Biochemist: What is the target, and where does the antibody Fv sit?

Structural biologist: It is the TGS domain of Arabidopsis thaliana Obg-like ATPase 1. The site spans helix, strands, loops and the domain's C-terminal end, mixing hydrophobic and charged residues. All structures and outcomes here are computed, with no experimental support.

Biochemist: The target sequence is: NLIYFFTAGPDEVKCWQIRRQSKAPQAAGAIHTDFERGFICAEVMKFEDLKELGNEPAVKAAGKYRQEGKTYVVQDGDIIFFKF

The starting heavy chain (HC) and light chain (LC), each numbered sequentially, are: VH: QVQLQQSGPRLVRPSQTLSLTCAISGDSVDNIFDSWSWIRQSPSRGLEWLGRTKYFEGWDNKYAVSVESRITVNPDTSRNQFTLQLNSVTPEDTALYYCARRSVKSEVANAFDYWGQGTLVTVSS VL: QSALTQPASVSGSPGQSITISCTGTSSDLKDDEDVHWYQQHPDKAPKVLLYENSKRPSGVSSRFSGSKSGNTASLTISGLQAEDQADYHCQSFIIGKGFVFGGGTKLTVL

Predicted structure:
């Protein structure tokens, strides 16, 4: 089945669709096929945590802003900043 | 073939700003598959990554924690180059400075595949 | 002081094999943190020797091989030759720390 994650750049927020149980490099590959191979690291927070806590600094202060590697399984509602 | 050509002053006084330029040929500074870094080398610290600029849905800059309060890396698309500015330098910033590329399209993905020639910058009175 | 530790120097005679280690702390160089190796001759910029632990770029001799086990990566040079005399650097992206190079290893061929 399918899940959704978000990317947020300085200029826009985008929503992306991937299969359930996909790992972080596969999620990067949904943006561009070349980005799967080039994956290094992802910074991740949950949409629900951002909504509850109000802003990114608050999410970081609560310990819910995480750096994740190649084995991370993307969760529905993740907000992901890929470090290409 | 990608080439990185560095320029800038080699002597900087303490407390001033170190500024270096890296000109790119054979690639574009705004190529979404690439990122453009500054790395320095000194006998005491070896190779040390300082920061990078990258274009993907806007410009995104990342800096090493050790210098993040003093560093800026700026792209210049019109000249196809990127610059390093390191403020408030001390003699501990004396090092051989390199610019370098990473590209997801490179055979050696995630490694630094092209490097500039290096610029030795001395910080002294 | 780097999060990746390499021996400061190693030496060997022509024809021998040598190994250079690159060790993270117990929390660094996890399974999903790949190591790249760079060769640097005097007065030259580093160049990629191995990437993703063990992969060789086109043009790099099969005498160079790499591995990673636990929090230690290894570069092995077999059939040592005079032109192998250089500095060797490991490098990784360490989650939580960023791009990190090892302290470097000077290889002397005697």
């Amino acid at each position: 089945n399918l899940i959704y994650f978000f990317t947020a750049g300085p200029d826009e927020v985008k929503c992306w669709q991937i299969r359930r149980q996909s790992k972080a490099p596969q999620a990067a590959g949904a943006i561009h096929t070349d980005f799967e191979r080039g994956f290094i690291c992802a910074e991740v927070m949950k949409f629900e945590d951002l909504k509850e806590l109000g802003n990114e600094p608050a999410v970081k202060a609560a310990g819910k802003y995480r750096q994740e590697g190649k084995t991370y399984v993307v969760q529905d509602g993740d907000i992901i900043f890929f470090k290409f | 073939q990608v080439q990185l050509q560095q320029s800038g002053p080699r002597l900087v006084r303490p407390s001033q700003t170190l500024s270096l330029t890296c000109a790119i040929s054979g690639d574009s500074v705004d190529n979404i598959f690439d990122s453009w870094s500054w790395i320095r080398q000194s006998p005491s610290r070896g190779l040390e990554w300082l920061g990078r600029t990258k274009y993907f849905e806007g410009w995104d800059n990342k800096y090493a924690v050790s210098v993040e309060s003093r560093i800026t890396v700026n792209p210049d698309t019109s000249r196809n180059q990127f610059t390093l500015q390191l403020n408030s330098v001390t003699p501990e910033d004396t090092a051989l400075y390199y610019c370098a590329r990473r590209s997801v399209k490179s055979e050696v993905a995630n490694a630094f595949d092209y490097w500039g020639q290096g610029t030795l910058v001395t910080v002294s009175s | 002081q780097s999060a990746l530790t390499q021996p400061a120097s190693v030496s060997g005679s022509p024809g021998q094999s040598i190994t250079i280690s690159c060790t993270g702390t117990s929390s660094d160089l996890k399974d999903d943190e790949d190591v790249h190796w760079y060769q640097q001759h005097p007065d030259k910029a580093p160049k990629v020797l191995l990437y993703e632990n063990s992969k060789r770029p086109s043009g790099v001799s099969s005498r160079f091989s790499g591995s990673k086990s636990g929090n230690t990566a290894s570069l092995t040079i077999s059939g040592l030759q005079a032109e192998d005399q250089a500095d060797y650097h490991c490098q990784s992206f360490i989650i939580g720390k960023g791009f990190v190079f090892g302290g470097g290893t000077k290889l002397t061929v005697l």

What does F to Q at HC position 33 do?

Structural biologist: In CDR-H1, F33 rests against target H32, D34 and F35. The mutant ranks about level with the parent sequence. Glutamine keeps only target D34, adding a hydrogen bond that may offset the lost packing.

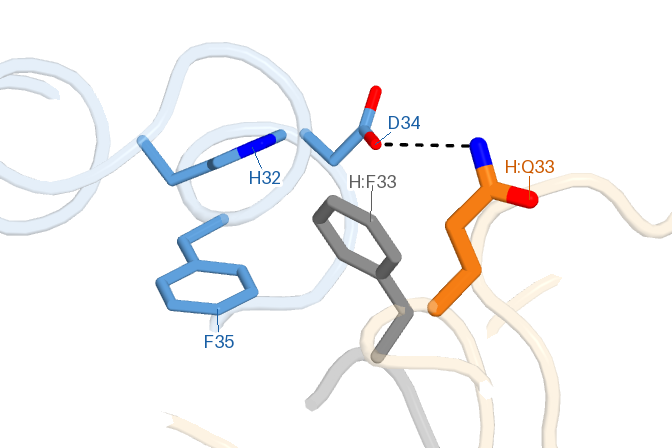
F to Q at HC position 33, old side chain gray and new orange, with target H32, D34 and F35 in blue. Dashes in these pictures mark polar contacts in a single prediction; the text follows the consensus of the predictions, so the two can differ.

Biochemist: And A to W at HC position 109, with D to T at LC position 32?

Structural biologist: HC A109 grazes target R37, while LC D32 lies against target K70 and hydrogen-bonds to its backbone. The predicted effect is negative. Tryptophan leans on R37, but threonine only brushes target K70 and T71. Losing the hydrogen bond may matter, though neither edit is isolated.

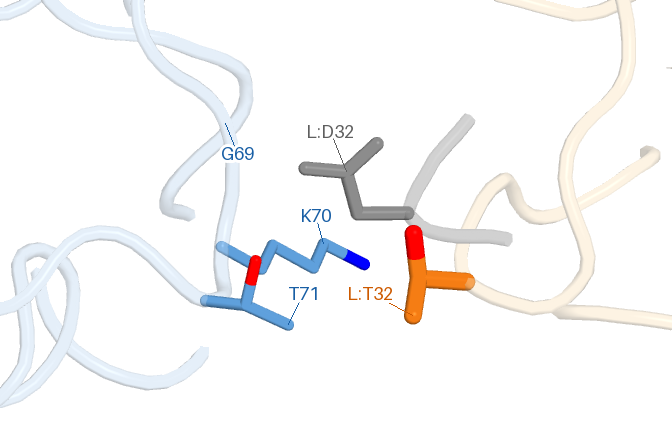
D to T at LC position 32, with target G69, K70 and T71.

Biochemist: What about D to S at HC position 34, with F to Y at HC position 56?

Structural biologist: HC D34 has no lasting contact; HC F56 meets target I31, H32 and F35. Predicted affinity hardly moves. Serine also makes no stable contact, and tyrosine retains F35, perhaps enough to preserve the ring's role.

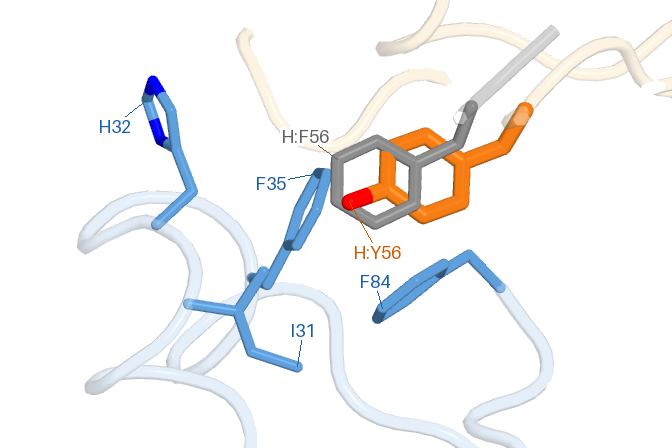
F to Y at HC position 56, with target I31, H32, F35 and F84.

Biochemist: How does V to N at HC position 104 fare?

Structural biologist: This CDR-H3 valine touches target D34, F35 and G38, and its backbone hydrogen-bonds to target R37. The ranking is essentially unchanged. Asparagine keeps that bond but loses the packing; a new bond from HC R102 to the target G38 backbone may compensate.

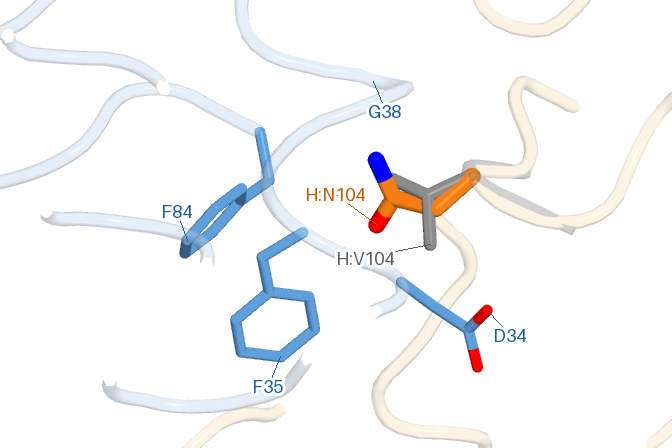
V to N at HC position 104, with target D34, F35, G38 and F84.

Biochemist: And A to E at HC position 109?

Structural biologist: Alanine scarcely reaches target R37. The mutant scores about the same as the parent sequence. Glutamate forms a salt bridge with R37, but the cost of removing water from the charges may cancel the gain.

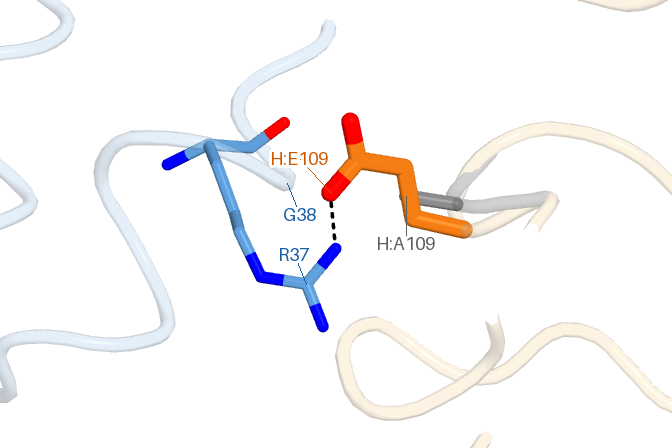
A to E at HC position 109, with target R37 and G38.

Biochemist: What of E to Q at HC position 57, with A to V at HC position 109?

Structural biologist: In CDR-H2, E57 forms a salt bridge with target K14 but sits near the similarly charged target E12. The alanine just brushes target R37. Predicted affinity rises sharply, and both edits enter the parent sequence.

Glutamine nestles against target T7 and E12, hydrogen-bonding to the T7 side chain and both backbones, while its own backbone pairs with that of target D11. Valine rests on R37. A neutral amide plausibly relieves repulsion while both donating and accepting hydrogen bonds, but the credit cannot be divided between the edits.

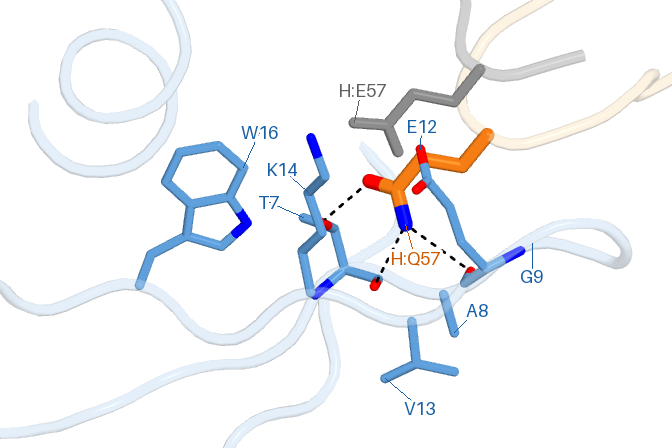
E to Q at HC position 57, with target residues including T7, E12 and K14.

Biochemist: What does D to E at LC position 32 do?

Structural biologist: This CDR-L1 aspartate contacts target K70 and bonds to its backbone. The predicted effect is neutral. Glutamate preserves both interactions and reaches target G69, suggesting that either acid serves.

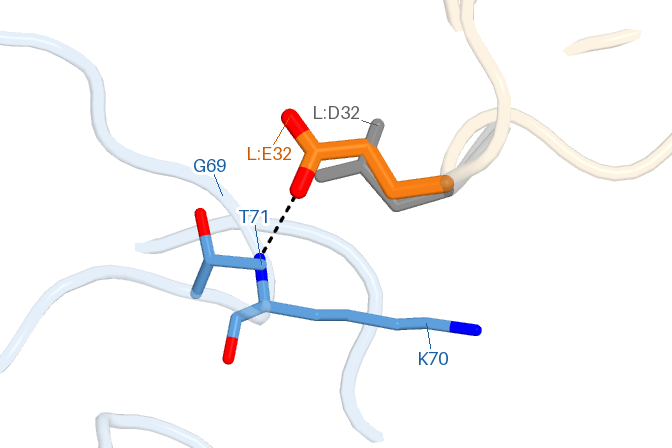
D to E at LC position 32, with target G69, K70 and T71.

Biochemist: And I to T at HC position 32?

Structural biologist: Isoleucine now lies against target F35. The modelled interaction holds steady. Threonine only skims that ring, so this contact probably contributes little.

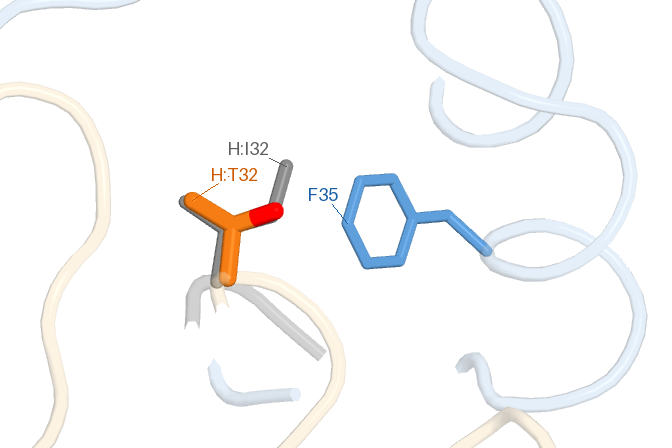
I to T at HC position 32, with target F35.

Biochemist: How about N to G at HC position 110?

Structural biologist: Asparagine touches target G38 and I40 and hydrogen-bonds to the G38 backbone. The mutant ranks alongside the parent sequence. Glycine gives up these contacts, but a salt bridge appears between LC E52 and target R37, possibly compensating.

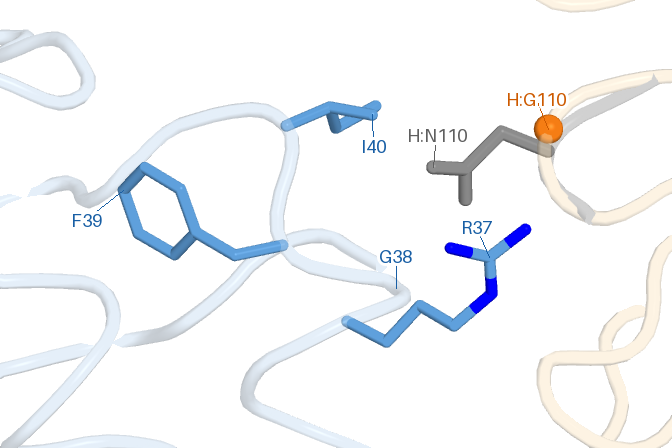
N to G at HC position 110, with target R37, G38, F39 and I40.

Biochemist: What happens with Q to Y at HC position 57?

Structural biologist: Glutamine makes its hydrogen bonds with target T7, D11 and E12. The modelled interaction gets weaker. Tyrosine keeps the backbone pairing with D11 and lies against target E12 and K14, but the other bonds vanish. Its bulk apparently cannot replace the amide's polar fit.

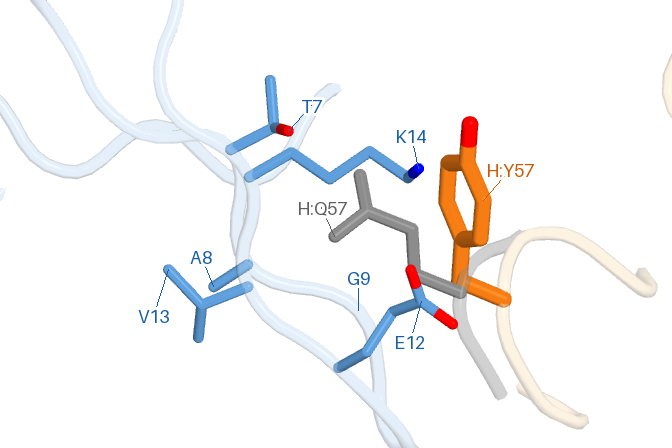
Q to Y at HC position 57, with target residues including T7, E12 and K14.

Biochemist: And V to Y at HC position 104?

Structural biologist: Valine sits against target D34, F35 and G38. This mutant scores slightly above the parent sequence and replaces it. Tyrosine keeps those contacts, reaches target F84 and hydrogen-bonds to its backbone, while its own backbone bonds to target R37. The longer, hydroxyl-tipped side chain probably helps by bridging the helix and the domain's end.

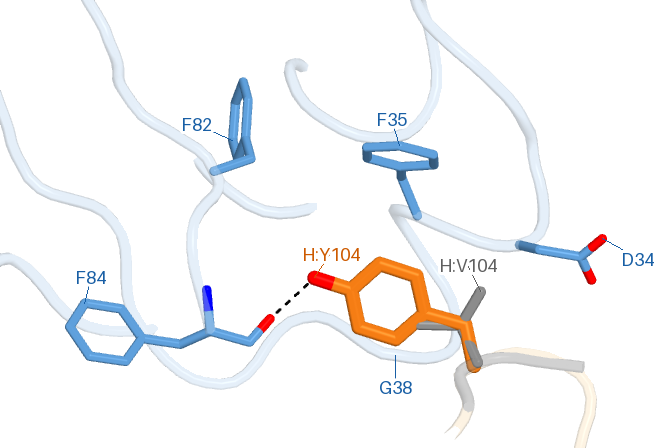
V to Y at HC position 104, with target D34, F35, G38, F82 and F84.

Biochemist: What about Q to Y at HC position 57, with K to S at HC position 105?

Structural biologist: Glutamine now engages target T7, A8, D11 and E12, and lysine forms a salt bridge with target D34. Predicted affinity falls steeply. The mutant cannot be placed reliably on the target, so its contacts are unknown. Removing both polar anchors may be responsible, although the serine's own effect is not isolated.

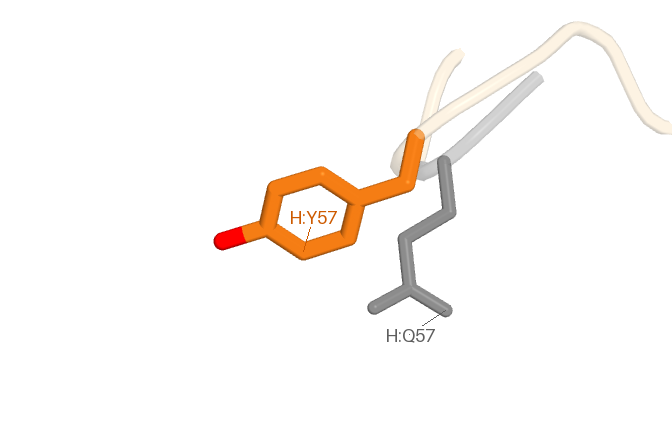
Q to Y at HC position 57, with the old binder overlaid on the new pose and no target residue near enough to draw.

Biochemist: How does F to W at HC position 56 fare?

Structural biologist: Phenylalanine contacts target I31 and F35. The mutant ranks higher and becomes the parent sequence. Tryptophan keeps both contacts and its backbone hydrogen-bonds to target K83, while HC Q57 gains a bond to target E12. The larger ring may fill this hydrophobic patch better and settle the loop.

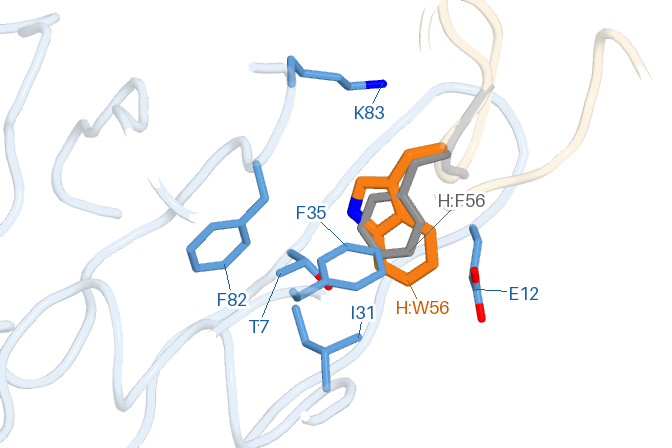
F to W at HC position 56, with target residues including I31, F35 and K83.

Biochemist: And F to M at LC position 93?

Structural biologist: In CDR-L3, F93 presses against target I40, C41 and F84. The predicted effect is strongly negative. Methionine touches the same residues, so those contacts do not explain it. A rigid ring may fit better, and HC R52 and K54 also lose their hold on target K83.

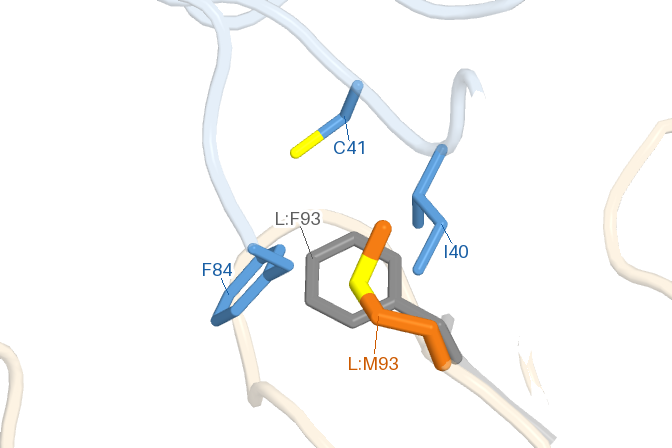
F to M at LC position 93, with target I40, C41 and F84.

Biochemist: Which design ranks highest overall?

Structural biologist: The one carrying HC W56, Q57, Y104 and V109, with LC unchanged. It scores far above the start, with a confidently predicted interface. Its sequence is: VH: QVQLQQSGPRLVRPSQTLSLTCAISGDSVDNIFDSWSWIRQSPSRGLEWLGRTKYWQGWDNKYAVSVESRITVNPDTSRNQFTLQLNSVTPEDTALYYCARRSYKSEVVNAFDYWGQGTLVTVSS VL: QSALTQPASVSGSPGQSITISCTGTSSDLKDDEDVHWYQQHPDKAPKVLLYENSKRPSGVSSRFSGSKSGNTASLTISGLQAEDQADYHCQSFIIGKGFVFGGGTKLTVL

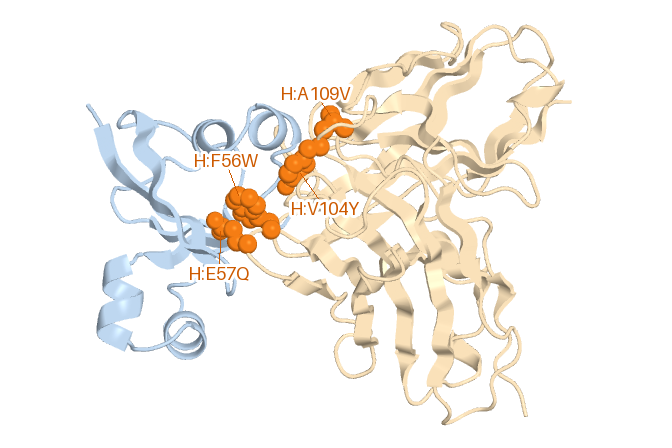
The final complex, target pale blue and binder pale orange, with side chains that differ from the start as orange spheres.

Biochemist: So what does this target want from a binder?

Structural biologist: The predictions favor aromatic rings on its hydrophobic surfaces: HC W56 against target I31 and F35, LC F93 against target I40, C41 and F84, and, more modestly, HC Y104 reaching from target F35 to F84. Beside target T7 and E12 they favor a neutral amide, HC Q57, whose gain comes jointly with a small hydrophobic residue, HC V109, on target R37.

Keeping an acid at LC position 32 for target K70, and HC K105 for target D34, looks prudent, though that evidence comes from paired edits. HC positions 32, 33 and 110 tolerate the replacements tried. The predictions argue against tyrosine at HC position 57, methionine at LC position 93, and assuming that an extra salt bridge must help.